Client: The target is a putative tol-pal system-associated acyl-CoA thioesterase from Acetobacteraceae: MSWPHRWPLRVYFEDTDAGGIAYHASYLRWAERGRTESLRAINLPHQVMIERHNSMLVVRRIEVEYVAPARLDDSLLVETAVRRFGGASVELAQDVRDEAGGVKARLRVGLVCVRAGDMRPVPVPGPWREAFRLAQAAGG

The starting binder, an 81-residue minibinder, is: QRLKLTIYFFYPYLDDDDLDDDEIAALALAKNNDDVFPKDDLDDAIDAAMKNDGVVAFDFEKGGIDAFVIVVVEPDPDADQ

Predicted starting complex, target first:
């Protein structure tokens, strides 16, 4: 697996309004799947963090720039990159693009690592921290 | 005019002293908005913010996790950059 991670998807009826244009909210769901798949691809799925480290990543902030509409039957890629991270925080950049590279939306996602039982901030566990370090270095 | 959507999730166990200026401004906007009420559906909140007011706030629960959510829509200052 290499960074940025690319997750392919097809735009379905459930993603679109009566005119075949993707709902604004659809991009958030696609981005979440892209984040999830990027971690699964390196054997660090969400459930392992919860079960073995009593921790989880929660979304604190999402910013979305809507550049061009995605349409029914489009083939898209969600690209996921690590911009920066701190002790408990991670900032991701995600682009939703068509197969020709045209941008549909640009996202910035702020995540915080929290203890699963009480939602208090805790350090990102070592395996995820190392993965984020490698991901950020690959973009640089 | 391209639009920028920002969604803030405020969790009860996170310290308010760690909020940045944008988060503080969003909370102030939400307190002054007559449309702050439970909607329970992020999709509907996004749609409402895109169509009507530019700011929607609501209480959100998912998987036993409670958050106060603010959706802000504004013109994208970086459009065409």
């Amino acid at each position: 697996m290499s960074w940025p991670h690319r997750w392919p998807l097809r735009v379905y009826f459930e993603d679109t309004d009566a005119g075949g244009i993707a709902y604004h909210a659809s991009y958030l769901r696609w981005a979440e799947r892209g984040r999830t798949e990027s971690l699964r691809a390196i054997n660090l799925p969400h459930q392992v963090m919860i079960e073995r480290h009593n921790s989880m990543l929660v979304v604190r902030r999402i910013e979305v720039e809507y550049v061009a509409p995605a349409r029914l039957d489009d083939s898209l890629l969600v690209e996921t990159a690590v911009r920066r991270f701190g002790g408990a925080s991670v900032e991701l950049a995600q682009d939703v693009r068509d197969e020709a590279g045209g941008v549909k939306a640009r996202l910035r996602v702020g995540l915080v690592c929290v203890r699963a039982g009480d939602m208090r901030p805790v350090p990102v566990p070592g395996p995820w921290r190392e993965a984020f370090r490698l991901a950020q270095a690959a973009g640089g | 005019q391209r639009l920028k959507l920002t969604i803030y999730f405020f969790y009860p166990y996170l310290d308010d002293d760690d909020l940045d200026d944008d988060e503080i401004a969003a909370l102030a906007l939400a307190k002054n908005n007559d449309d702050v009420f439970p909607k329970d559906d992020l999709d509907d909140a996004i749609d409402a913010a895109m169509k009507n007011d530019g700011v929607v706030a609501f209480d959100f629960e998912k998987g036993g996790i409670d958050a106060f959510v603010i959706v802000v829509v504004e013109p994208d200052p970086d459009a065409d950059q």

Where do they meet?

Consultant: The binder's first strand pairs with the target strand running from Arg60 to Tyr66. The binder's second helix lies against target His24, Ala25, Leu28 and Arg29, and a binder loop reaches target Met119 and Pro121. Every structure and binding outcome here is a computational prediction, not a measurement.

Client: What would you expect from Y13F, L14D, I46V and F60L in the opening round?

Consultant: Roughly unchanged binding, so the start stays. Binder Phe13 trades target Asp118 for Val114 and Pro121, while Asp14 leaves Pro121 for a salt bridge with target Arg60. In the binder's helix, Val46 shifts from target Ala25 and Leu28 to His24. Binder position 60 makes no lasting contact.

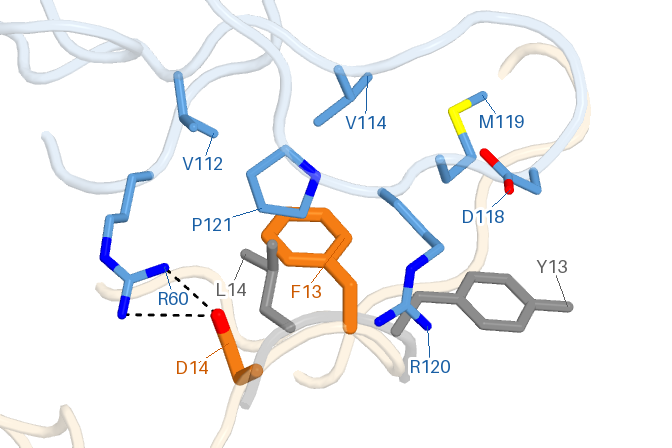
Y13F and L14D near target Arg60, Val114, Met119 and Pro121, with old side chains gray, new ones orange and target residues blue. The close-ups each come from a single predicted structure, whose polar contacts are dashed; the discussion ignores those that don't recur across predictions.

Client: What do you anticipate with I7Y and M50N?

Consultant: A predicted decline. Binder Tyr7 keeps its strand pairing, adds contact with target Leu28, Ile62 and Val64, and hydrogen-bonds to Tyr66. However, binder Asn50 loses methionine's contact with target His24, and binder Leu5 comes off Val64. Those losses may outweigh the gains.

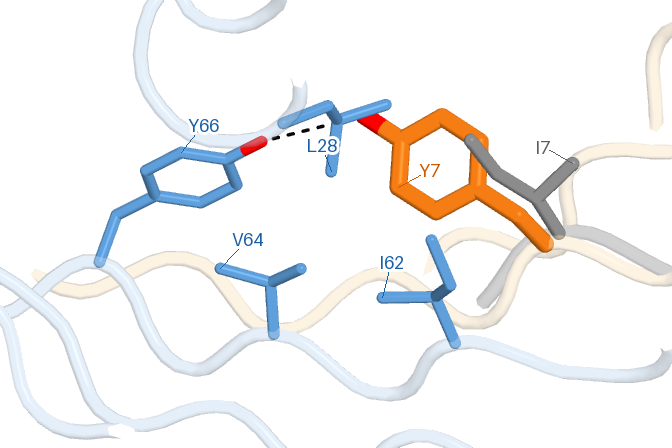
I7Y beside target Leu28, Ile62, Val64 and Tyr66.

Client: Which way does affinity move with K4A, D18N and I46T?

Consultant: Downward, in the prediction. Binder positions 4 and 18 only graze the target before and after. Binder Thr46 retains target Ala25 and Leu28 and adds His24, but its hydroxyl may suit this largely nonpolar patch poorly.

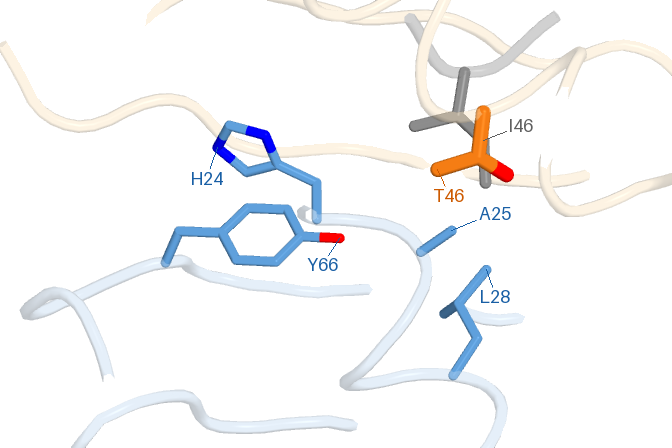
I46T beside target His24, Ala25 and Leu28.

Client: What should I expect from R2M, F9Q, Y13N and I46S?

Consultant: Likely weaker binding. Binder Met2 still touches target Val67, but Gln9 loses the ring's contacts with Arg60 and Ile62. Binder Asn13 and Ser46 exchange packing for hydrogen bonds to target Asp118 and His24, which may not repay the lost nonpolar surface.

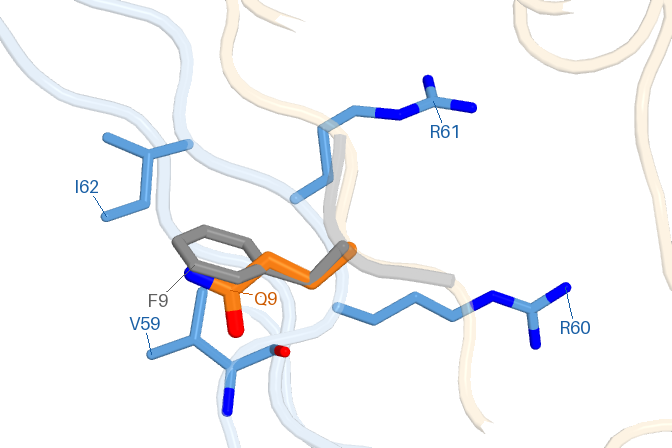
F9Q beside target Val59, Arg60 and Ile62.

Client: And if I try Y8F with I46Q?

Consultant: A decline is predicted. Binder Phe8 rests against target Arg61 just as tyrosine does. Binder Gln46 hydrogen-bonds to the backbone of target Ala25 but loses Leu28, making this polar replacement the likelier cause.

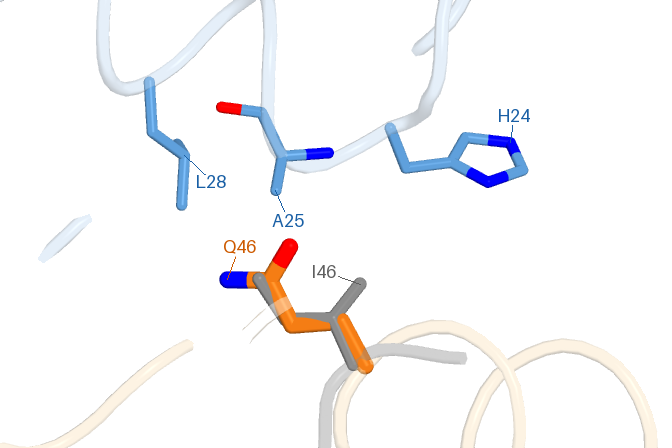
I46Q beside target His24, Ala25 and Leu28.

Client: Where do F9S and I65M take affinity?

Consultant: Predicted affinity stays put, so neither is kept. Binder Ser9 loses target Val59 and Ile62 but preserves the backbone bond to Arg60. On the binder's third strand, Met65 adds target Val58 to its Met119 contact, possibly compensating.

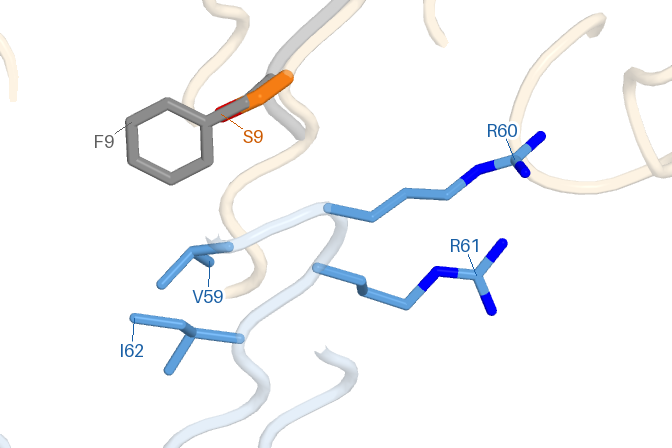
F9S beside target Val59, Arg60 and Ile62.

Client: What would you expect from L3M and Y13F?

Consultant: Probably stronger binding, and both are carried forward. Binder Met3 keeps the backbone bond to target Tyr66. Without its hydroxyl, binder Phe13 leaves target Asp118 for the nonpolar Val114 and Pro121, retaining Met119. That looks a good match, but Y13F also appears in the neutral opening round, so the credit is uncertain.

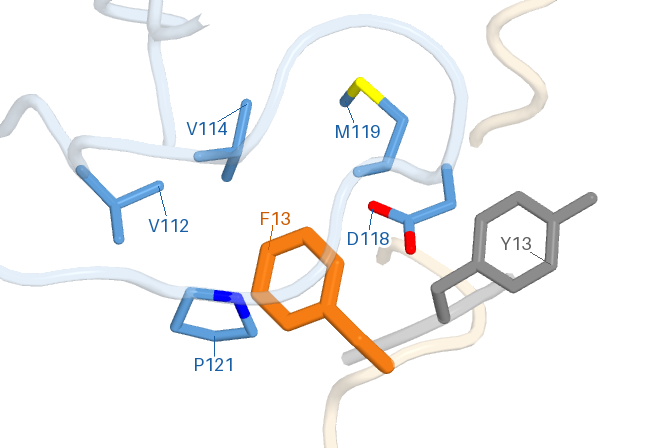
Y13F beside target Val114, Asp118, Met119 and Pro121.

Client: What outcome do you anticipate for R2Q and D22I?

Consultant: A computed decline from the best design so far. Binder Gln2 still touches target Val67 but lacks arginine's hydrogen bond to its backbone. In the binder's first helix, Ile22 replaces a salt bridge to target Arg61 with simple packing. Either loss could matter.

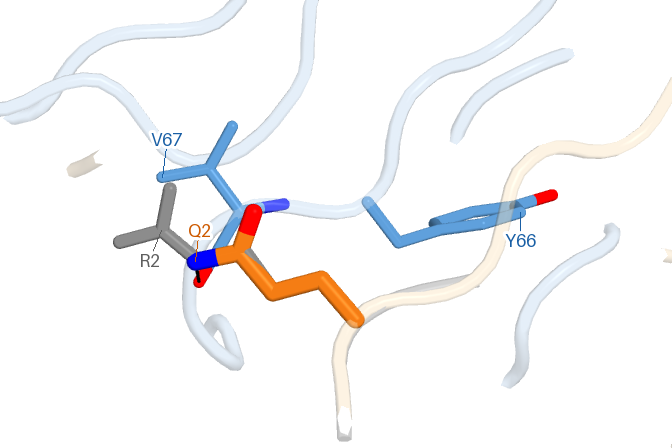
R2Q beside target Tyr66 and Val67.

Client: Which direction does affinity go with D20T and I46V?

Consultant: Nowhere, by the prediction, so neither is adopted. Binder Thr20 gives up a salt bridge to target Arg61, while Val46 keeps Ala25 and adds His24. Valine stays nonpolar, which may be why it is tolerated.

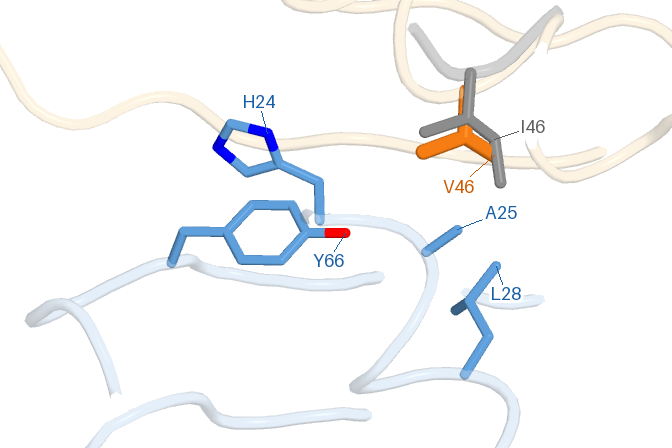
I46V beside target His24, Ala25 and Leu28.

Client: What about R2I, L5F and I46N?

Consultant: Expect much weaker binding. Binder Ile2 loses the hydrogen bond to target Val67. Binder Phe5 maintains strand pairing, but its side chain no longer meets target Val64. Binder Asn46 leaves Ala25 to hydrogen-bond with target His24 and Tyr66, and binder Met50 loses His24. A bulky ring and a polar amide may together unsettle this patch.

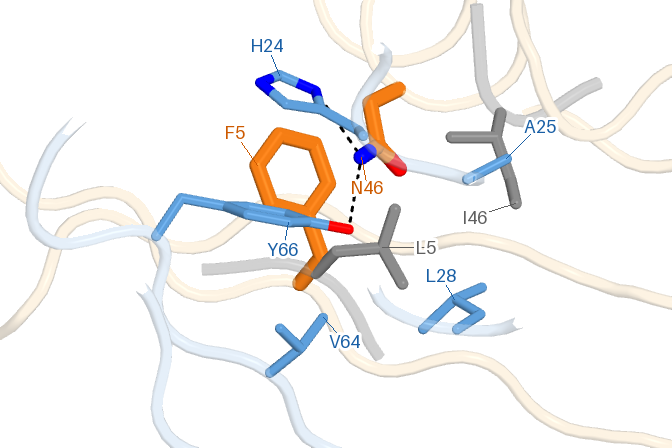
L5F and I46N among target His24, Ala25, Val64 and Tyr66.

Client: If I try T6I and D76N, what follows?

Consultant: A predicted decline. Binder Ile6 adds target Glu63 to its Arg61 contact, and binder Asn76 removes a like-charge pairing with target Glu65. Both sound helpful, so the direct contacts explain little, though binder Leu5 and Tyr11 lose target Val64 and Met119, respectively.

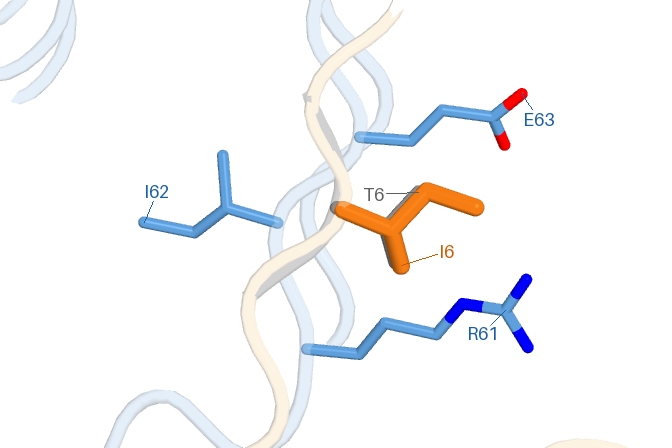
T6I beside target Arg61, Ile62 and Glu63.

Client: How does affinity move with L5K, F9V and D18Q?

Consultant: Sharply downward, as modelled. Binder Lys5 hydrogen-bonds to target His24 but loses side-chain contact with Val64, and the binder's second helix lets go of Ala25 and Arg29. Binder Val9 loses target Val59 and Ile62, while Gln18 preserves its bond to Arg60. Since serine is tolerated at 9 alongside I65M, I suspect the charge at 5 most.

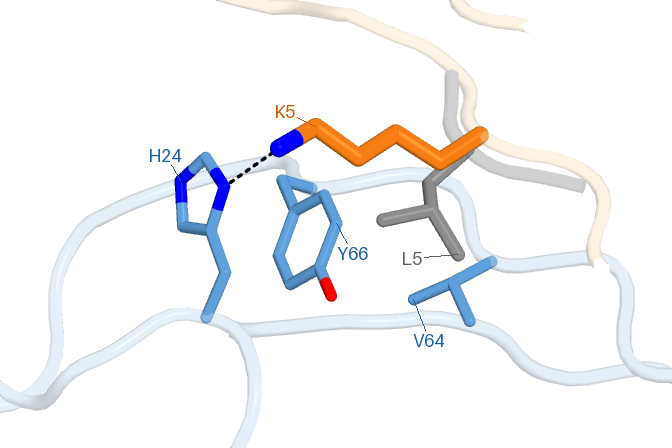
L5K beside target His24, Val64 and Tyr66.

Client: What would you expect of D20Y and I65M?

Consultant: Roughly unchanged binding, and neither is retained. Binder Tyr20 swaps the salt bridge with target Arg61 for packing against Arg60, and binder Met65 touches Met119 as isoleucine does. That bridge again appears dispensable.

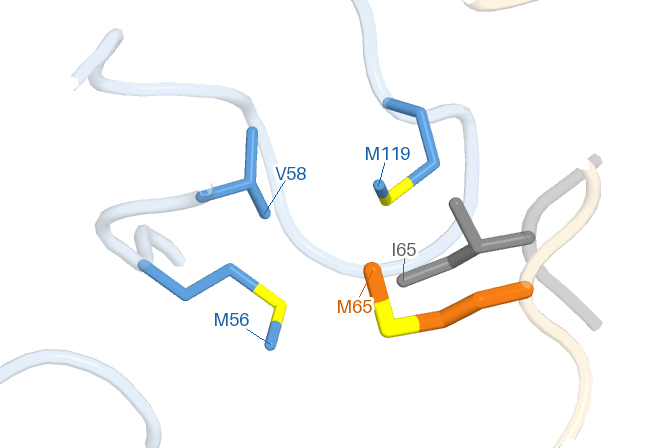
I65M near target Met56, Val58 and Met119.

Client: What do you anticipate from D20T, D40N and D53M?

Consultant: A predicted improvement, and all three are carried forward. Binder Thr20 drops the bridge to target Arg61, and binder loop positions 40 and 53 have no lasting target contact either way. The contacts don't explain the gain. Removing negative charges from this acidic binder might help indirectly.

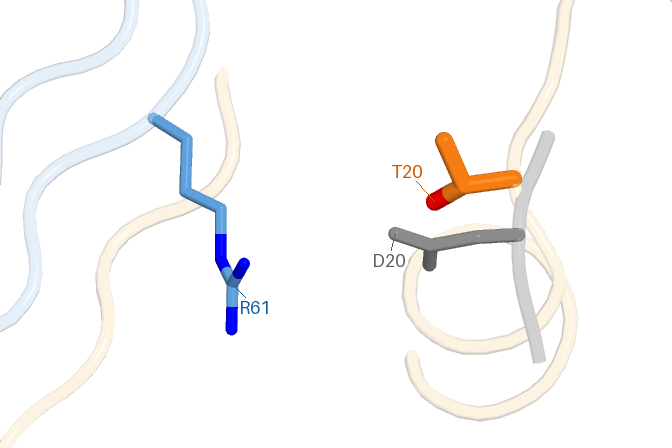
D20T near target Arg61.

Client: Which way with Y8R, D18S, D76K and Q81R?

Consultant: Predicted affinity falls. Binder Arg8 puts a positive charge beside target Arg61, where tyrosine offers a ring, so repulsion is plausible. Binder Ser18 loses its bond to target Arg60, Lys76 touches Glu65 without forming a salt bridge, and Arg81 makes no lasting contact.

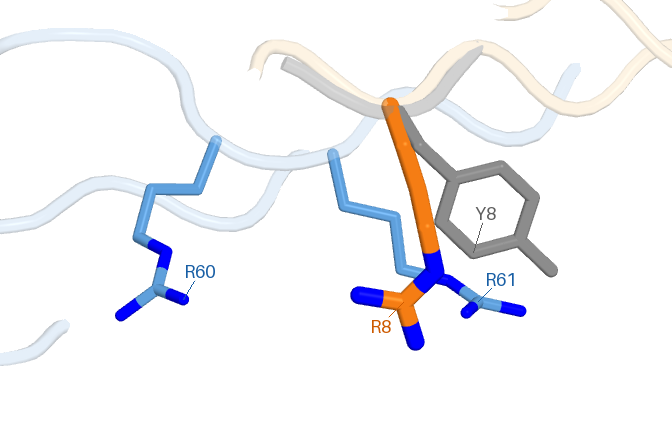
Y8R beside target Arg60 and Arg61.

Client: What should I expect with R2Y and M50K?

Consultant: Likely weaker binding. Binder Tyr2 extends from target Val67 to His24, Tyr66 and Ala68, adding a backbone bond. Yet binder Lys50 only brushes His24, whereas methionine lies against both that ring and Tyr66. As with M50N, losing the nonpolar side chain may be costly.

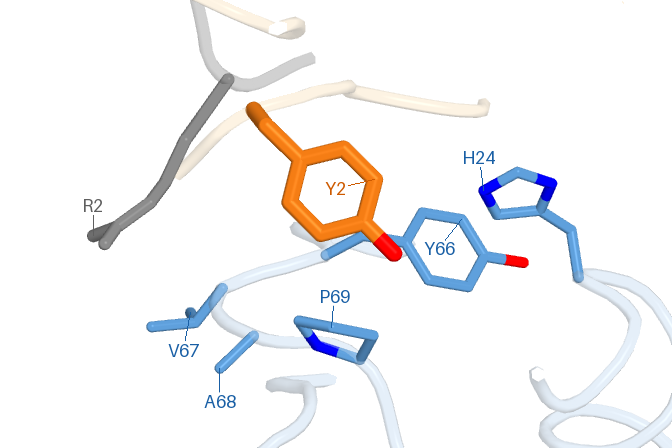
R2Y beside target His24, Tyr66, Val67 and Ala68.

Client: And if I try F9W, F10L, L14M and G63E?

Consultant: An improvement is predicted, and all four join the best design so far. Binder Trp9 keeps target Val59, Arg60 and Ile62, and its larger ring also reaches Arg61. Binder Met14 touches Arg60 as leucine does, while binder positions 10 and 63 stay off the target. Tryptophan is a tempting explanation, but it isn't isolated.

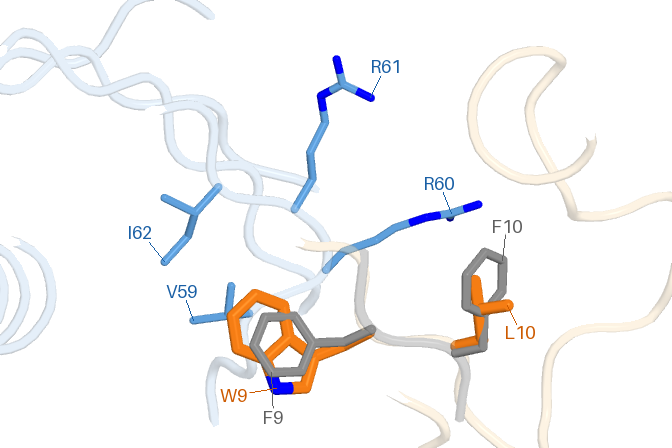
F9W and F10L near target Val59, Arg60, Arg61 and Ile62.

Client: Where does affinity go with W9F and K62Y?

Consultant: Downward, in the model. Binder Phe9 gives up target Arg61. On the binder's second strand, Tyr62 gains a contact with target Val59 that lysine lacks, while binder Tyr11 loses Met119. Either edit could be responsible.

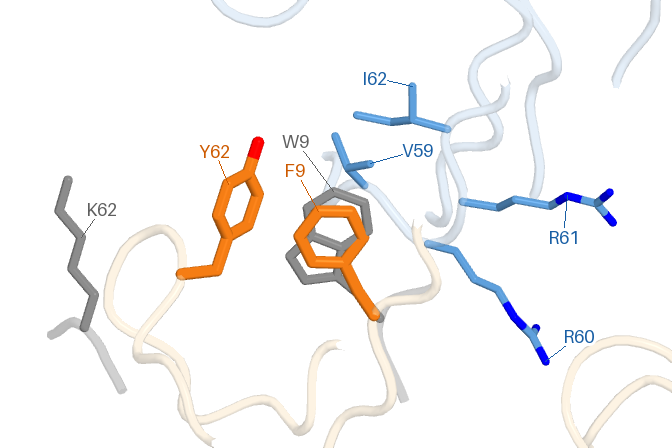
W9F and K62Y near target Val59, Arg60, Arg61 and Ile62.

Client: What would you expect from W9F with F60M?

Consultant: Roughly unchanged binding, so neither is kept. Binder Phe9 again loses target Arg61, and binder position 60 stays off the target. This suggests that tryptophan isn't essential and that K62Y contributes to the previous decline.

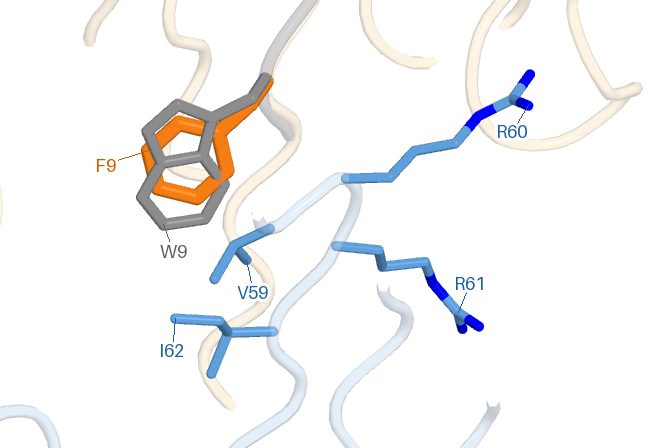
W9F beside target Val59, Arg60, Arg61 and Ile62.

Client: Which design is best overall?

Consultant: The one combining L3M, F9W, F10L, Y13F, L14M, D20T, D40N, D53M and G63E. It is predicted to bind far better than the start, with a confidently modelled interface.

Its sequence is: QRMKLTIYWLYPFMDDDDLTDDEIAALALAKNNDDVFPKNDLDDAIDAAMKNMGVVAFDFEKEGIDAFVIVVVEPDPDADQ

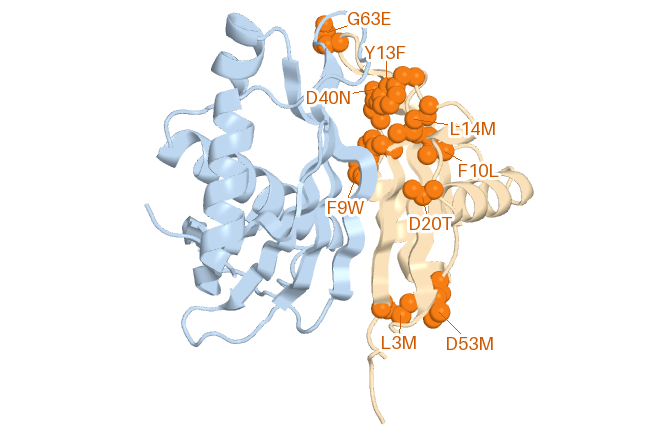
The whole final complex, with the target pale blue, the binder pale orange and side chains that differ from the start as orange spheres.

Client: So what does this target want from a binder?

Consultant: The predictions favor a strand whose positions 3, 5, 7 and 9 make backbone bonds to target Tyr66, Val64, Ile62 and Arg60. Leucine suits binder position 5, against Val64 and Tyr66, and either tryptophan or phenylalanine serves at 9. Beyond the strand, binder Tyr11, Phe13 and Ile65 cover the nonpolar surface of target Val58, Val59, Val114, Met119 and Pro121.

Against the target's helix, they favor isoleucine or valine at binder position 46 and methionine at 50, with binder Asp43 bridging to target Arg29. Binder Asp22 and Glu23 complement target Arg61 and Arg60, though the charge at binder position 20 is expendable. Binder Arg2 is worth keeping, since every round replacing it fares worse.

They disfavor polar side chains at binder positions 46 and 50, lysine or phenylalanine at 5, and a positive charge at 8. These preferences are inferred from edits made in combination, but a theme recurs: on this site, a new hydrogen bond seldom appears to make up for lost nonpolar packing.